Scientist: The target is the Mga helix-turn-helix domain-containing protein from Vibrionaceae.

Target sequence: MHPNNKQLKLILEHLFKREEQRQLVEAVLSNKVSSVYEAEKRFGISPNTGTRHIKKYESHIEYLKSIGLKL

Starting minibinder: SGITVEEAVEEMARIYRRKKKENGPPPPMKDVVSALFSIFRIKGGITDPNELNDAALLALLKLHELLEAEEAAEAAQ

The two are predicted to dock like this:
């Protein structure tokens, strides 16, 4: 099960302080871009940085599930 | 009327502060989440599991931000 839009917004605001970081992760998760590379270009993120943002998000989701939240 | 997210966060923050004053370990995060579920179910009167989960998620994220800010303030003293 994927986080709903309300949950996603809350989690992204907690994890990422810059709007372009949140936009990149949201676009990748929503399949609005075909690749992390395309998202990096679209939102002005340094090359090879977008993958770190995605991994941070995925790791945090697994942490939240492990402590009992349903996501 | 019941309990607000801010009140639940403050309740959990008081537990953290008490354990810190006693030089005890912080409570495990699974126990914090369980406590938040109990607080919102019992004091908040929330019966819908999805609503309960959303309240607990919000309270947990706010609690983390509050405690991080307190630690930063203490480090600056």
């Amino acid at each position: 099960m994927h986080p709903n839009n309300k949950q996603l917004k809350l989690i992204l605001e907690h994890l990422f302080k810059r709007e372009e970081q949140r936009q990149l992760v949201e676009a990748v998760l929503s399949n609005k871009v075909s690749s992390v590379y395309e998202a990096e270009k679209r939102f002005g993120i340094s090359p090879n940085t977008g993958t770190r943002h995605i991994k941070k998000y995925e790791s945090h989701i697994e942490y939240l599930k492990s402590i009992g939240l349903k996501l | 009327s019941g309990i607000t997210v801010e009140e639940a966060v403050e309740e959990m923050a008081r537990i953290y502060r008490r354990k810190k004053k006693e030089n005890g370990p912080p409570p495990p995060m699974k126990d914090v989440v369980s406590a938040l579920f109990s607080i919102f179910r019992i004091k908040g009167g929330i019966t819908d599991p999805n609503e309960l989960n959303d309240a607990a998620l919000l309270a947990l994220l706010k609690l983390h931000e509050l405690l991080e800010a307190e630690e930063a303030a203490e480090a600056a003293q």

Colleague: All the structures and effects here are computed predictions, not measurements, and real binding may differ.

Scientist: What happens with L to Q at position 57 and L to Y at position 58 of the binder?

Colleague: This mutant is predicted to bind far worse. In the starting binder's third helix, L57 lies against target Q7, L64 and L69, and L58 against target L10. The mutant has no reliable placement on the target. Polar glutamine may suit the leucines around position 57 poorly, but I can't separate the two substitutions.

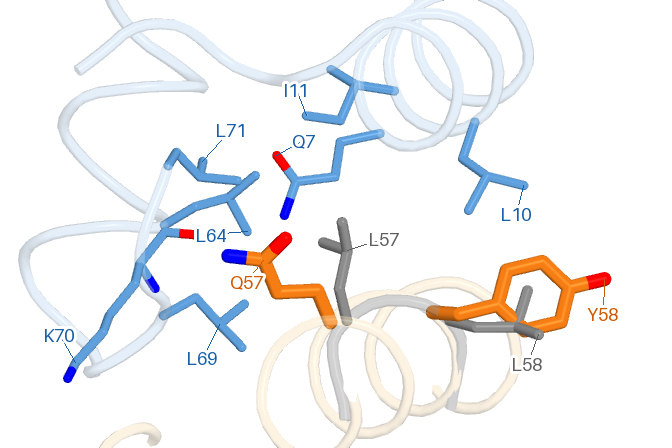
L to Q at position 57 and L to Y at position 58, overlaid on the earlier pose, with old side chains gray, new ones orange and target residues, including Q7, L10, L64 and L69, blue. The close-ups each come from a single predicted structure, whose polar contacts are dashed; the text follows the consensus of the predictions, so the two can differ.

Scientist: And L to G at position 60 with L to Q at position 61?

Colleague: The modelled interface deteriorates severely. Further along the same helix, binder L60 only grazes target L64, I67 and L69, while L61 rests on target L10 and H14. With both replaced, no dependable bound arrangement emerges. Lost hydrophobic surface and glycine's tendency to loosen helices could both contribute.

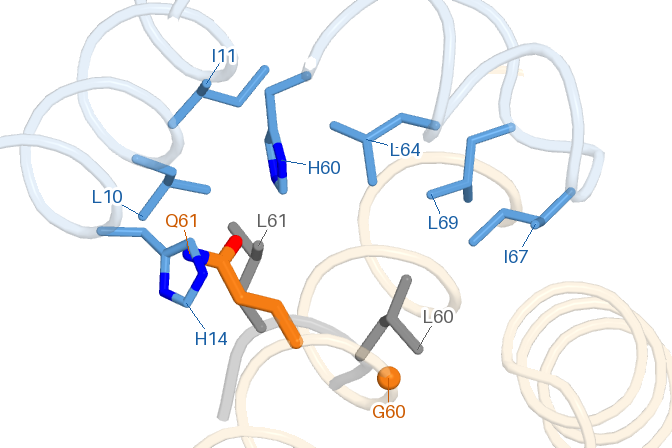
L to G at position 60 and L to Q at position 61, overlaid on the earlier pose near target L10, H14, L64 and I67.

Scientist: What about M to Y at position 29 with L to Y at position 57?

Colleague: Predicted binding is much weaker. M29, in the binder's second helix, originally meets target I67, and L57 meets target Q7, L64 and L69. Where the tyrosines would sit is uncertain. Their rings may be too bulky, though either could be responsible.

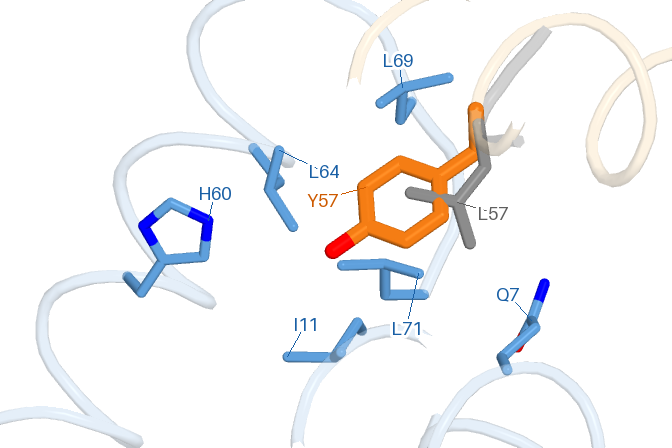
L to Y at position 57, overlaid on the earlier pose near target Q7, L64 and L69.

Scientist: How about D to K at position 54 and L to K at position 57?

Colleague: Together they are expected to hurt badly. Binder D54, also in the third helix, starts out hydrogen-bonded to target Q7, which L57 touches too. The mutant finds no convincing fit. It may lose that bond while also putting a charge against target L64 and L69.

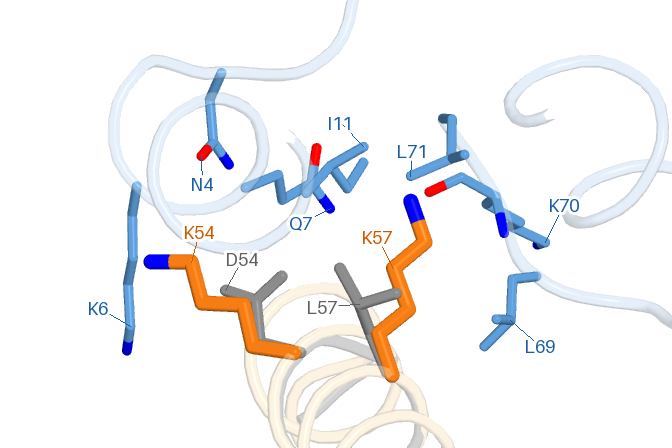
D to K at position 54 and L to K at position 57, overlaid on the earlier pose near target K6, Q7 and L69.

Scientist: What comes of V to R at position 33 with L to A at position 61?

Colleague: The modelled interaction gets much weaker, so the starting sequence remains the working design. V33, in the binder's second helix, nestles against target I67, G68 and L69, where a helix gives way to a loop. The mutant can't be placed with confidence. Arginine may be too long and charged for that spot, and alanine too short to reach target L10 and H14.

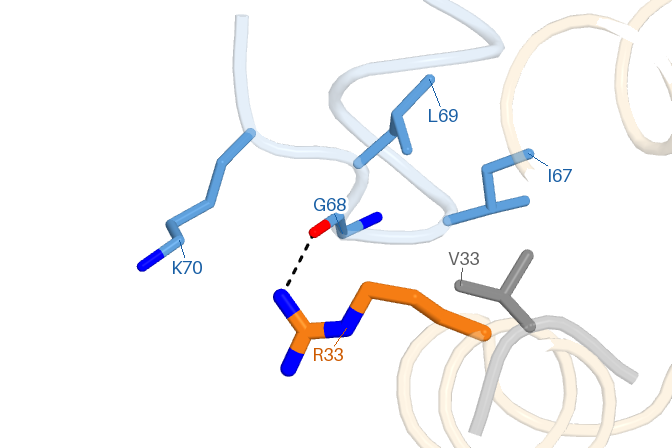
V to R at position 33, with target I67, G68, L69 and K70.

Scientist: What does L to F at position 60 do?

Colleague: This mutant is predicted to bind far more tightly and becomes the working design. Where leucine only brushes the target, binder F60 settles against target Y63, L64 and I67. The larger, flat ring probably fills hydrophobic space that leucine leaves open.

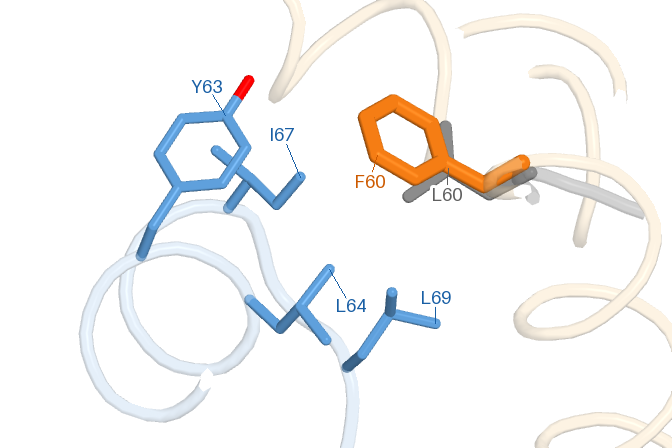
L to F at position 60, with target Y63, L64, I67 and L69.

Scientist: With F60 in place, what about A to L at position 56?

Colleague: It is expected to hurt a great deal. At this third-helix position, leucine skims target L69 just as alanine does. Meanwhile, L69 loses its contact with binder L57 and gains one with F60. The extra bulk may disturb neighbouring packing without adding much of its own.

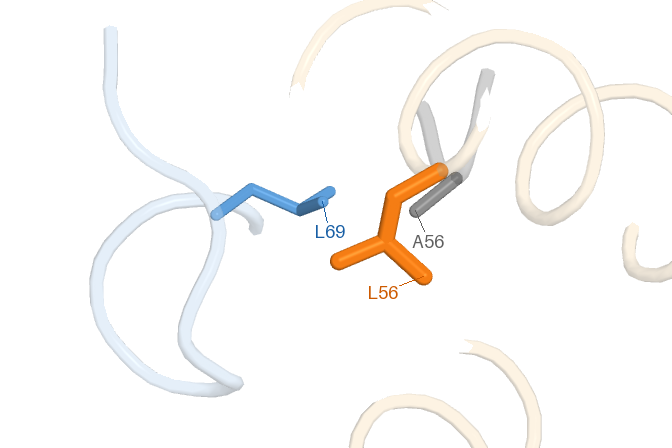
A to L at position 56, with target L69.

Scientist: And N to D at position 53 together with L to V at position 58?

Colleague: The modelled interface deteriorates sharply. N53, in the binder's third helix, hydrogen-bonds to the backbone of target K70. Aspartate still touches K70 but lacks that bond, and the shorter V58 hardly reaches target L10. Either loss could matter, and a new contact between binder F60 and target L69 doesn't compensate.

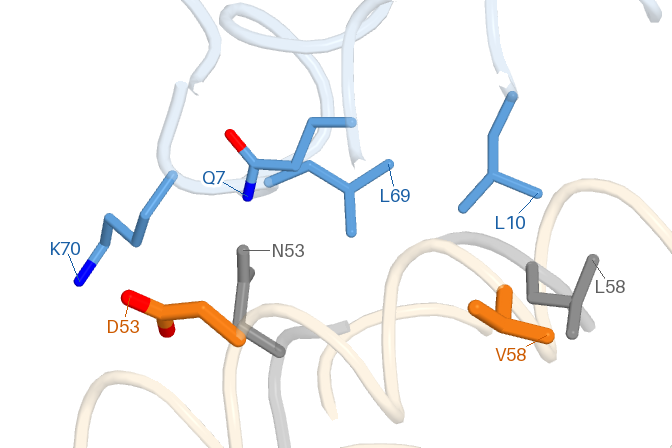
N to D at position 53 and L to V at position 58, with target Q7, L10, L69 and K70.

Scientist: What about N to D at position 53 alone?

Colleague: That is also predicted to bind far worse, so this substitution is damaging by itself. The backbone bond disappears, binder D53 scarcely meets target K70, and target L69 trades binder L57 for F60. Asparagine's amide can donate a hydrogen bond and charged aspartate cannot, which may be the important difference even beside a positive lysine.

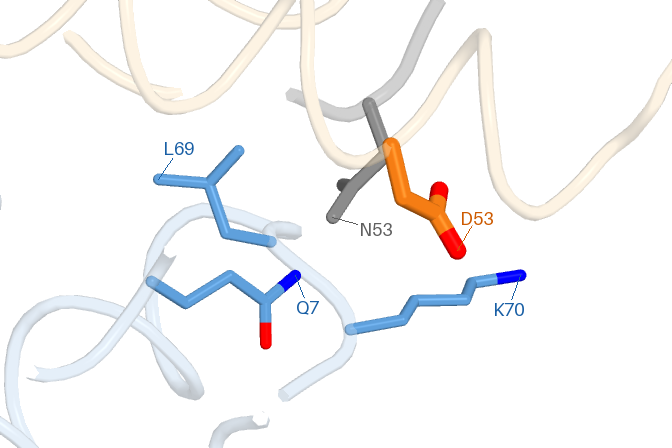
N to D at position 53, with target Q7, L69 and K70.

Scientist: How does K to A at position 30 fare?

Colleague: Predicted binding is about the same, and the working design keeps K30. Both residues touch target I67 from the binder's second helix, suggesting that lysine's long, charged end adds little here.

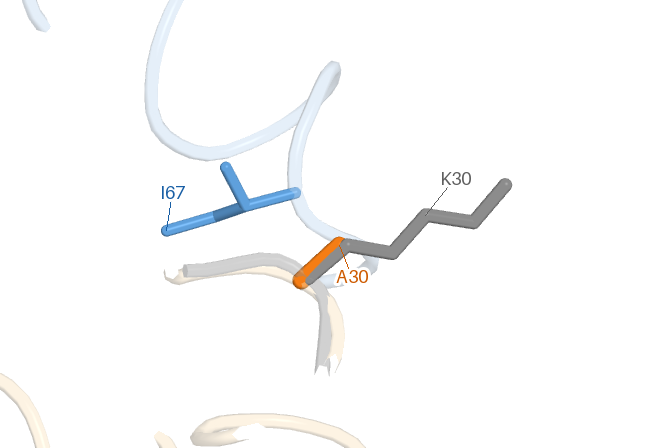
K to A at position 30, with target I67.

Scientist: And L to K at position 58?

Colleague: The modelled interaction gets stronger, and K58 joins F60 in the working design. Lysine lies against target L10 as leucine does, so the contacts don't explain the gain. Possibly its carbon chain preserves the packing while its polar tip is more comfortable in water.

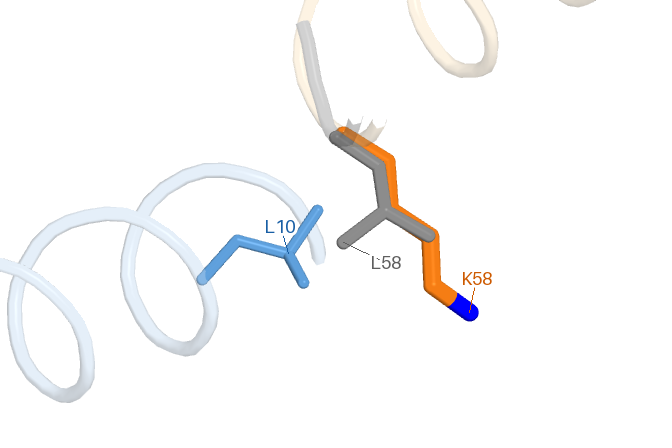
L to K at position 58, with target L10.

Scientist: What happens with E to D at position 6?

Colleague: The modelled interaction is essentially unchanged, so E6 stays. Neither acidic residue makes a lasting target contact from this spot in the binder's first helix.

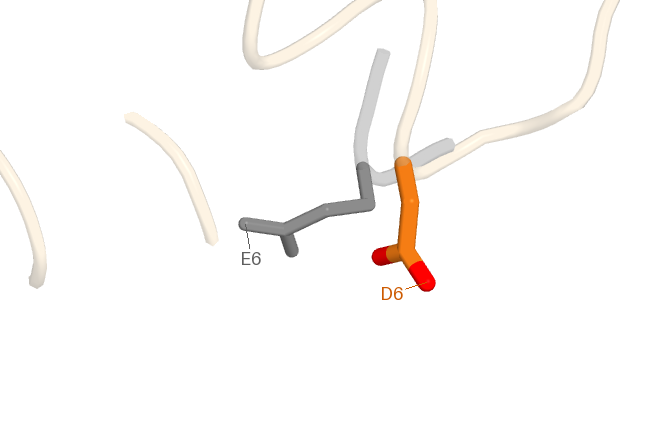
E to D at position 6, with no target residue near enough to be drawn.

Scientist: How about L to F at position 61?

Colleague: The mutant is predicted to bind more weakly. In the working design, L61 contacts target L10, I11 and H14. Phenylalanine keeps those and adds target L64, so lost contact isn't the explanation. The rigid ring may simply fit this space less well than leucine.

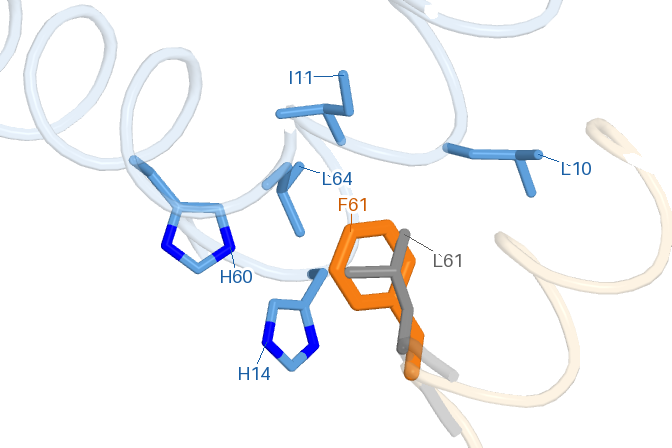
L to F at position 61, with target L10, I11, H14 and L64.

Scientist: What does K to Q at position 58 do?

Colleague: It is expected to make little difference, and K58 is retained. Glutamine rests on target L10 too. This suggests that a long side chain with a polar end is enough, with no need for a positive charge.

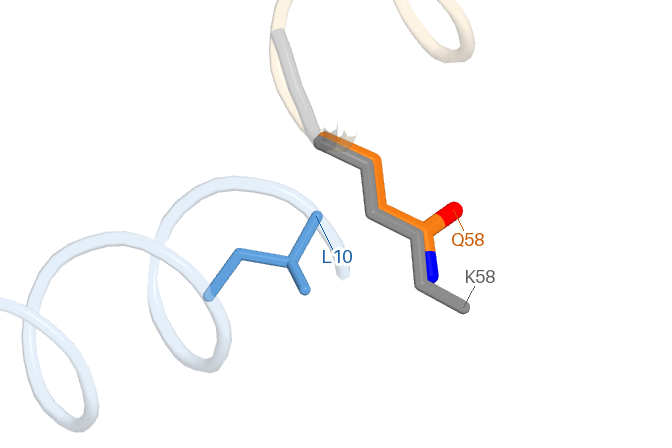
K to Q at position 58, with target L10.

Scientist: And F to Y at position 60?

Colleague: Here the modelled interface deteriorates, so F60 stays. Tyrosine still meets target L64 and I67 but loses target Y63. Accommodating its hydroxyl may shift the ring away from its preferred position.

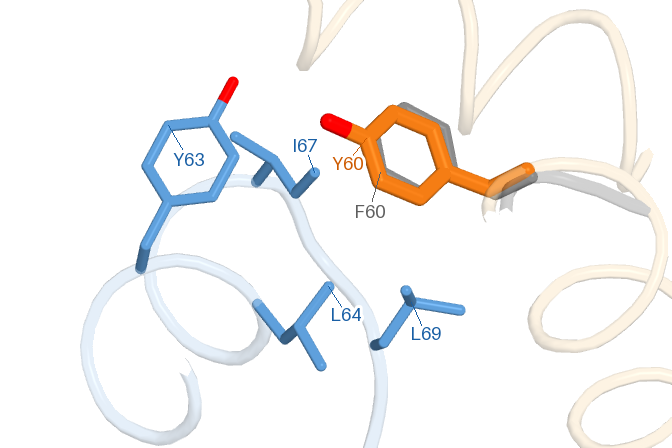
F to Y at position 60, with target Y63, L64, I67 and L69.

Scientist: What about E to P at position 65 with L to I at position 66?

Colleague: The pair is expected to help, and both enter the working design. In the third helix, binder E65's hydrogen bond to target H14 gives way to proline packing against that histidine, and binder H64 gains a contact with target Y63. Position 66 has no consistent target contact before or after. Proline often bends or ends a helix and might reposition this stretch, but neither substitution can be credited alone.

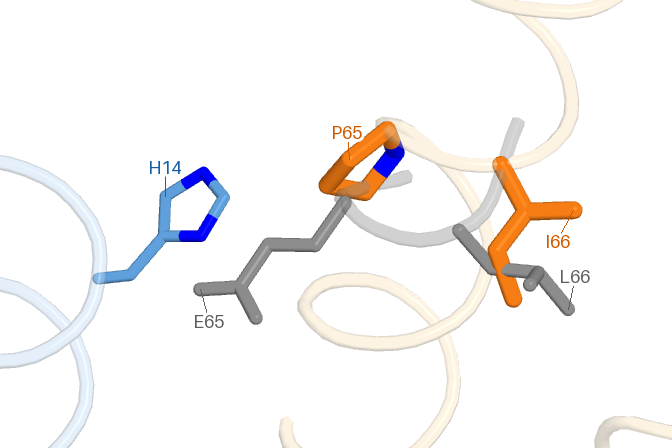
E to P at position 65 and L to I at position 66, with target H14.

Scientist: How does N to Y at position 53 turn out?

Colleague: It is predicted to bind much more weakly. Tyrosine touches target Q7, L69, K70 and L71, and binder F37 and F60 both gain contact with L69. However, the hydrogen bond moves from the backbone of target K70 to that of L69. Since aspartate also loses the K70 bond, that particular link seems to matter more than broader contact.

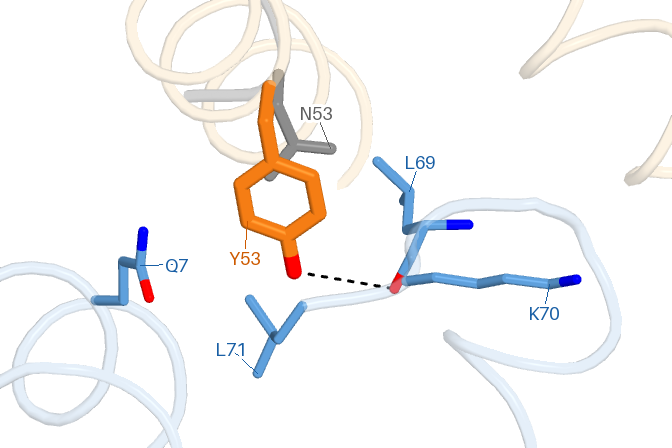
N to Y at position 53, with target Q7, L69, K70 and L71.

Scientist: And M to Q at position 29?

Colleague: The modelled interaction gets weaker. In the working design, M29 reaches target Y63 and I67. Glutamine keeps only I67, and binder H64 loses its hold on Y63 as well. Flexible, nonpolar methionine probably suits that aromatic ring better than an amide does.

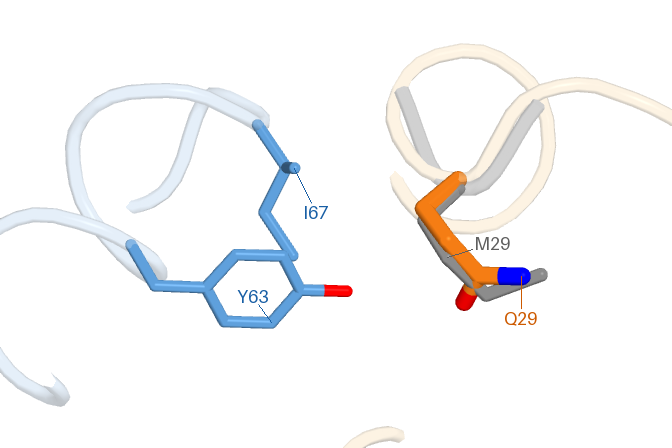
M to Q at position 29, with target Y63 and I67.

Scientist: Which design comes out best overall?

Colleague: The working design carrying L to K at position 58, L to F at position 60, E to P at position 65 and L to I at position 66. It is predicted to bind far better than the start, with a confidently modelled interface.

Its sequence: SGITVEEAVEEMARIYRRKKKENGPPPPMKDVVSALFSIFRIKGGITDPNELNDAALKAFLKLHPILEAEEAAEAAQ

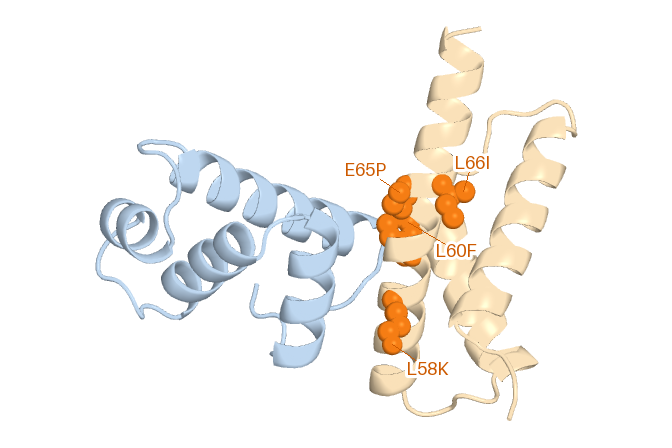
The whole final complex, with the target pale blue, the binder pale orange and side chains that differ from the start as orange spheres.

Scientist: So what does this target want from a binder?

Colleague: The predictions favor well-fitted nonpolar side chains over target Y63, L64, I67 and L69. That means phenylalanine at binder position 60, ahead of leucine or tyrosine, and methionine ahead of glutamine at 29. Binder V33 and L57 cover target L69, while L61 spans target L10, I11, H14 and L64. The case for keeping V33 and L57 is less direct, because they change only in paired substitutions.

Around that core, they favor asparagine at 53, bonded to the target K70 backbone, and a long, polar-tipped residue such as lysine or glutamine at 58, against target L10. Binder D54 keeps its hydrogen bond to target Q7. P65 and I66 are favored as a pair, with the proline against target H14 and binder H64 against target Y63.

They argue against aspartate or tyrosine at 53, extra bulk at 56 or 61 and, more tentatively, charged, polar or very small residues in the hydrophobic core. Touching more of the target is not enough: Y53 and F61 both do so, and both are predicted to bind worse.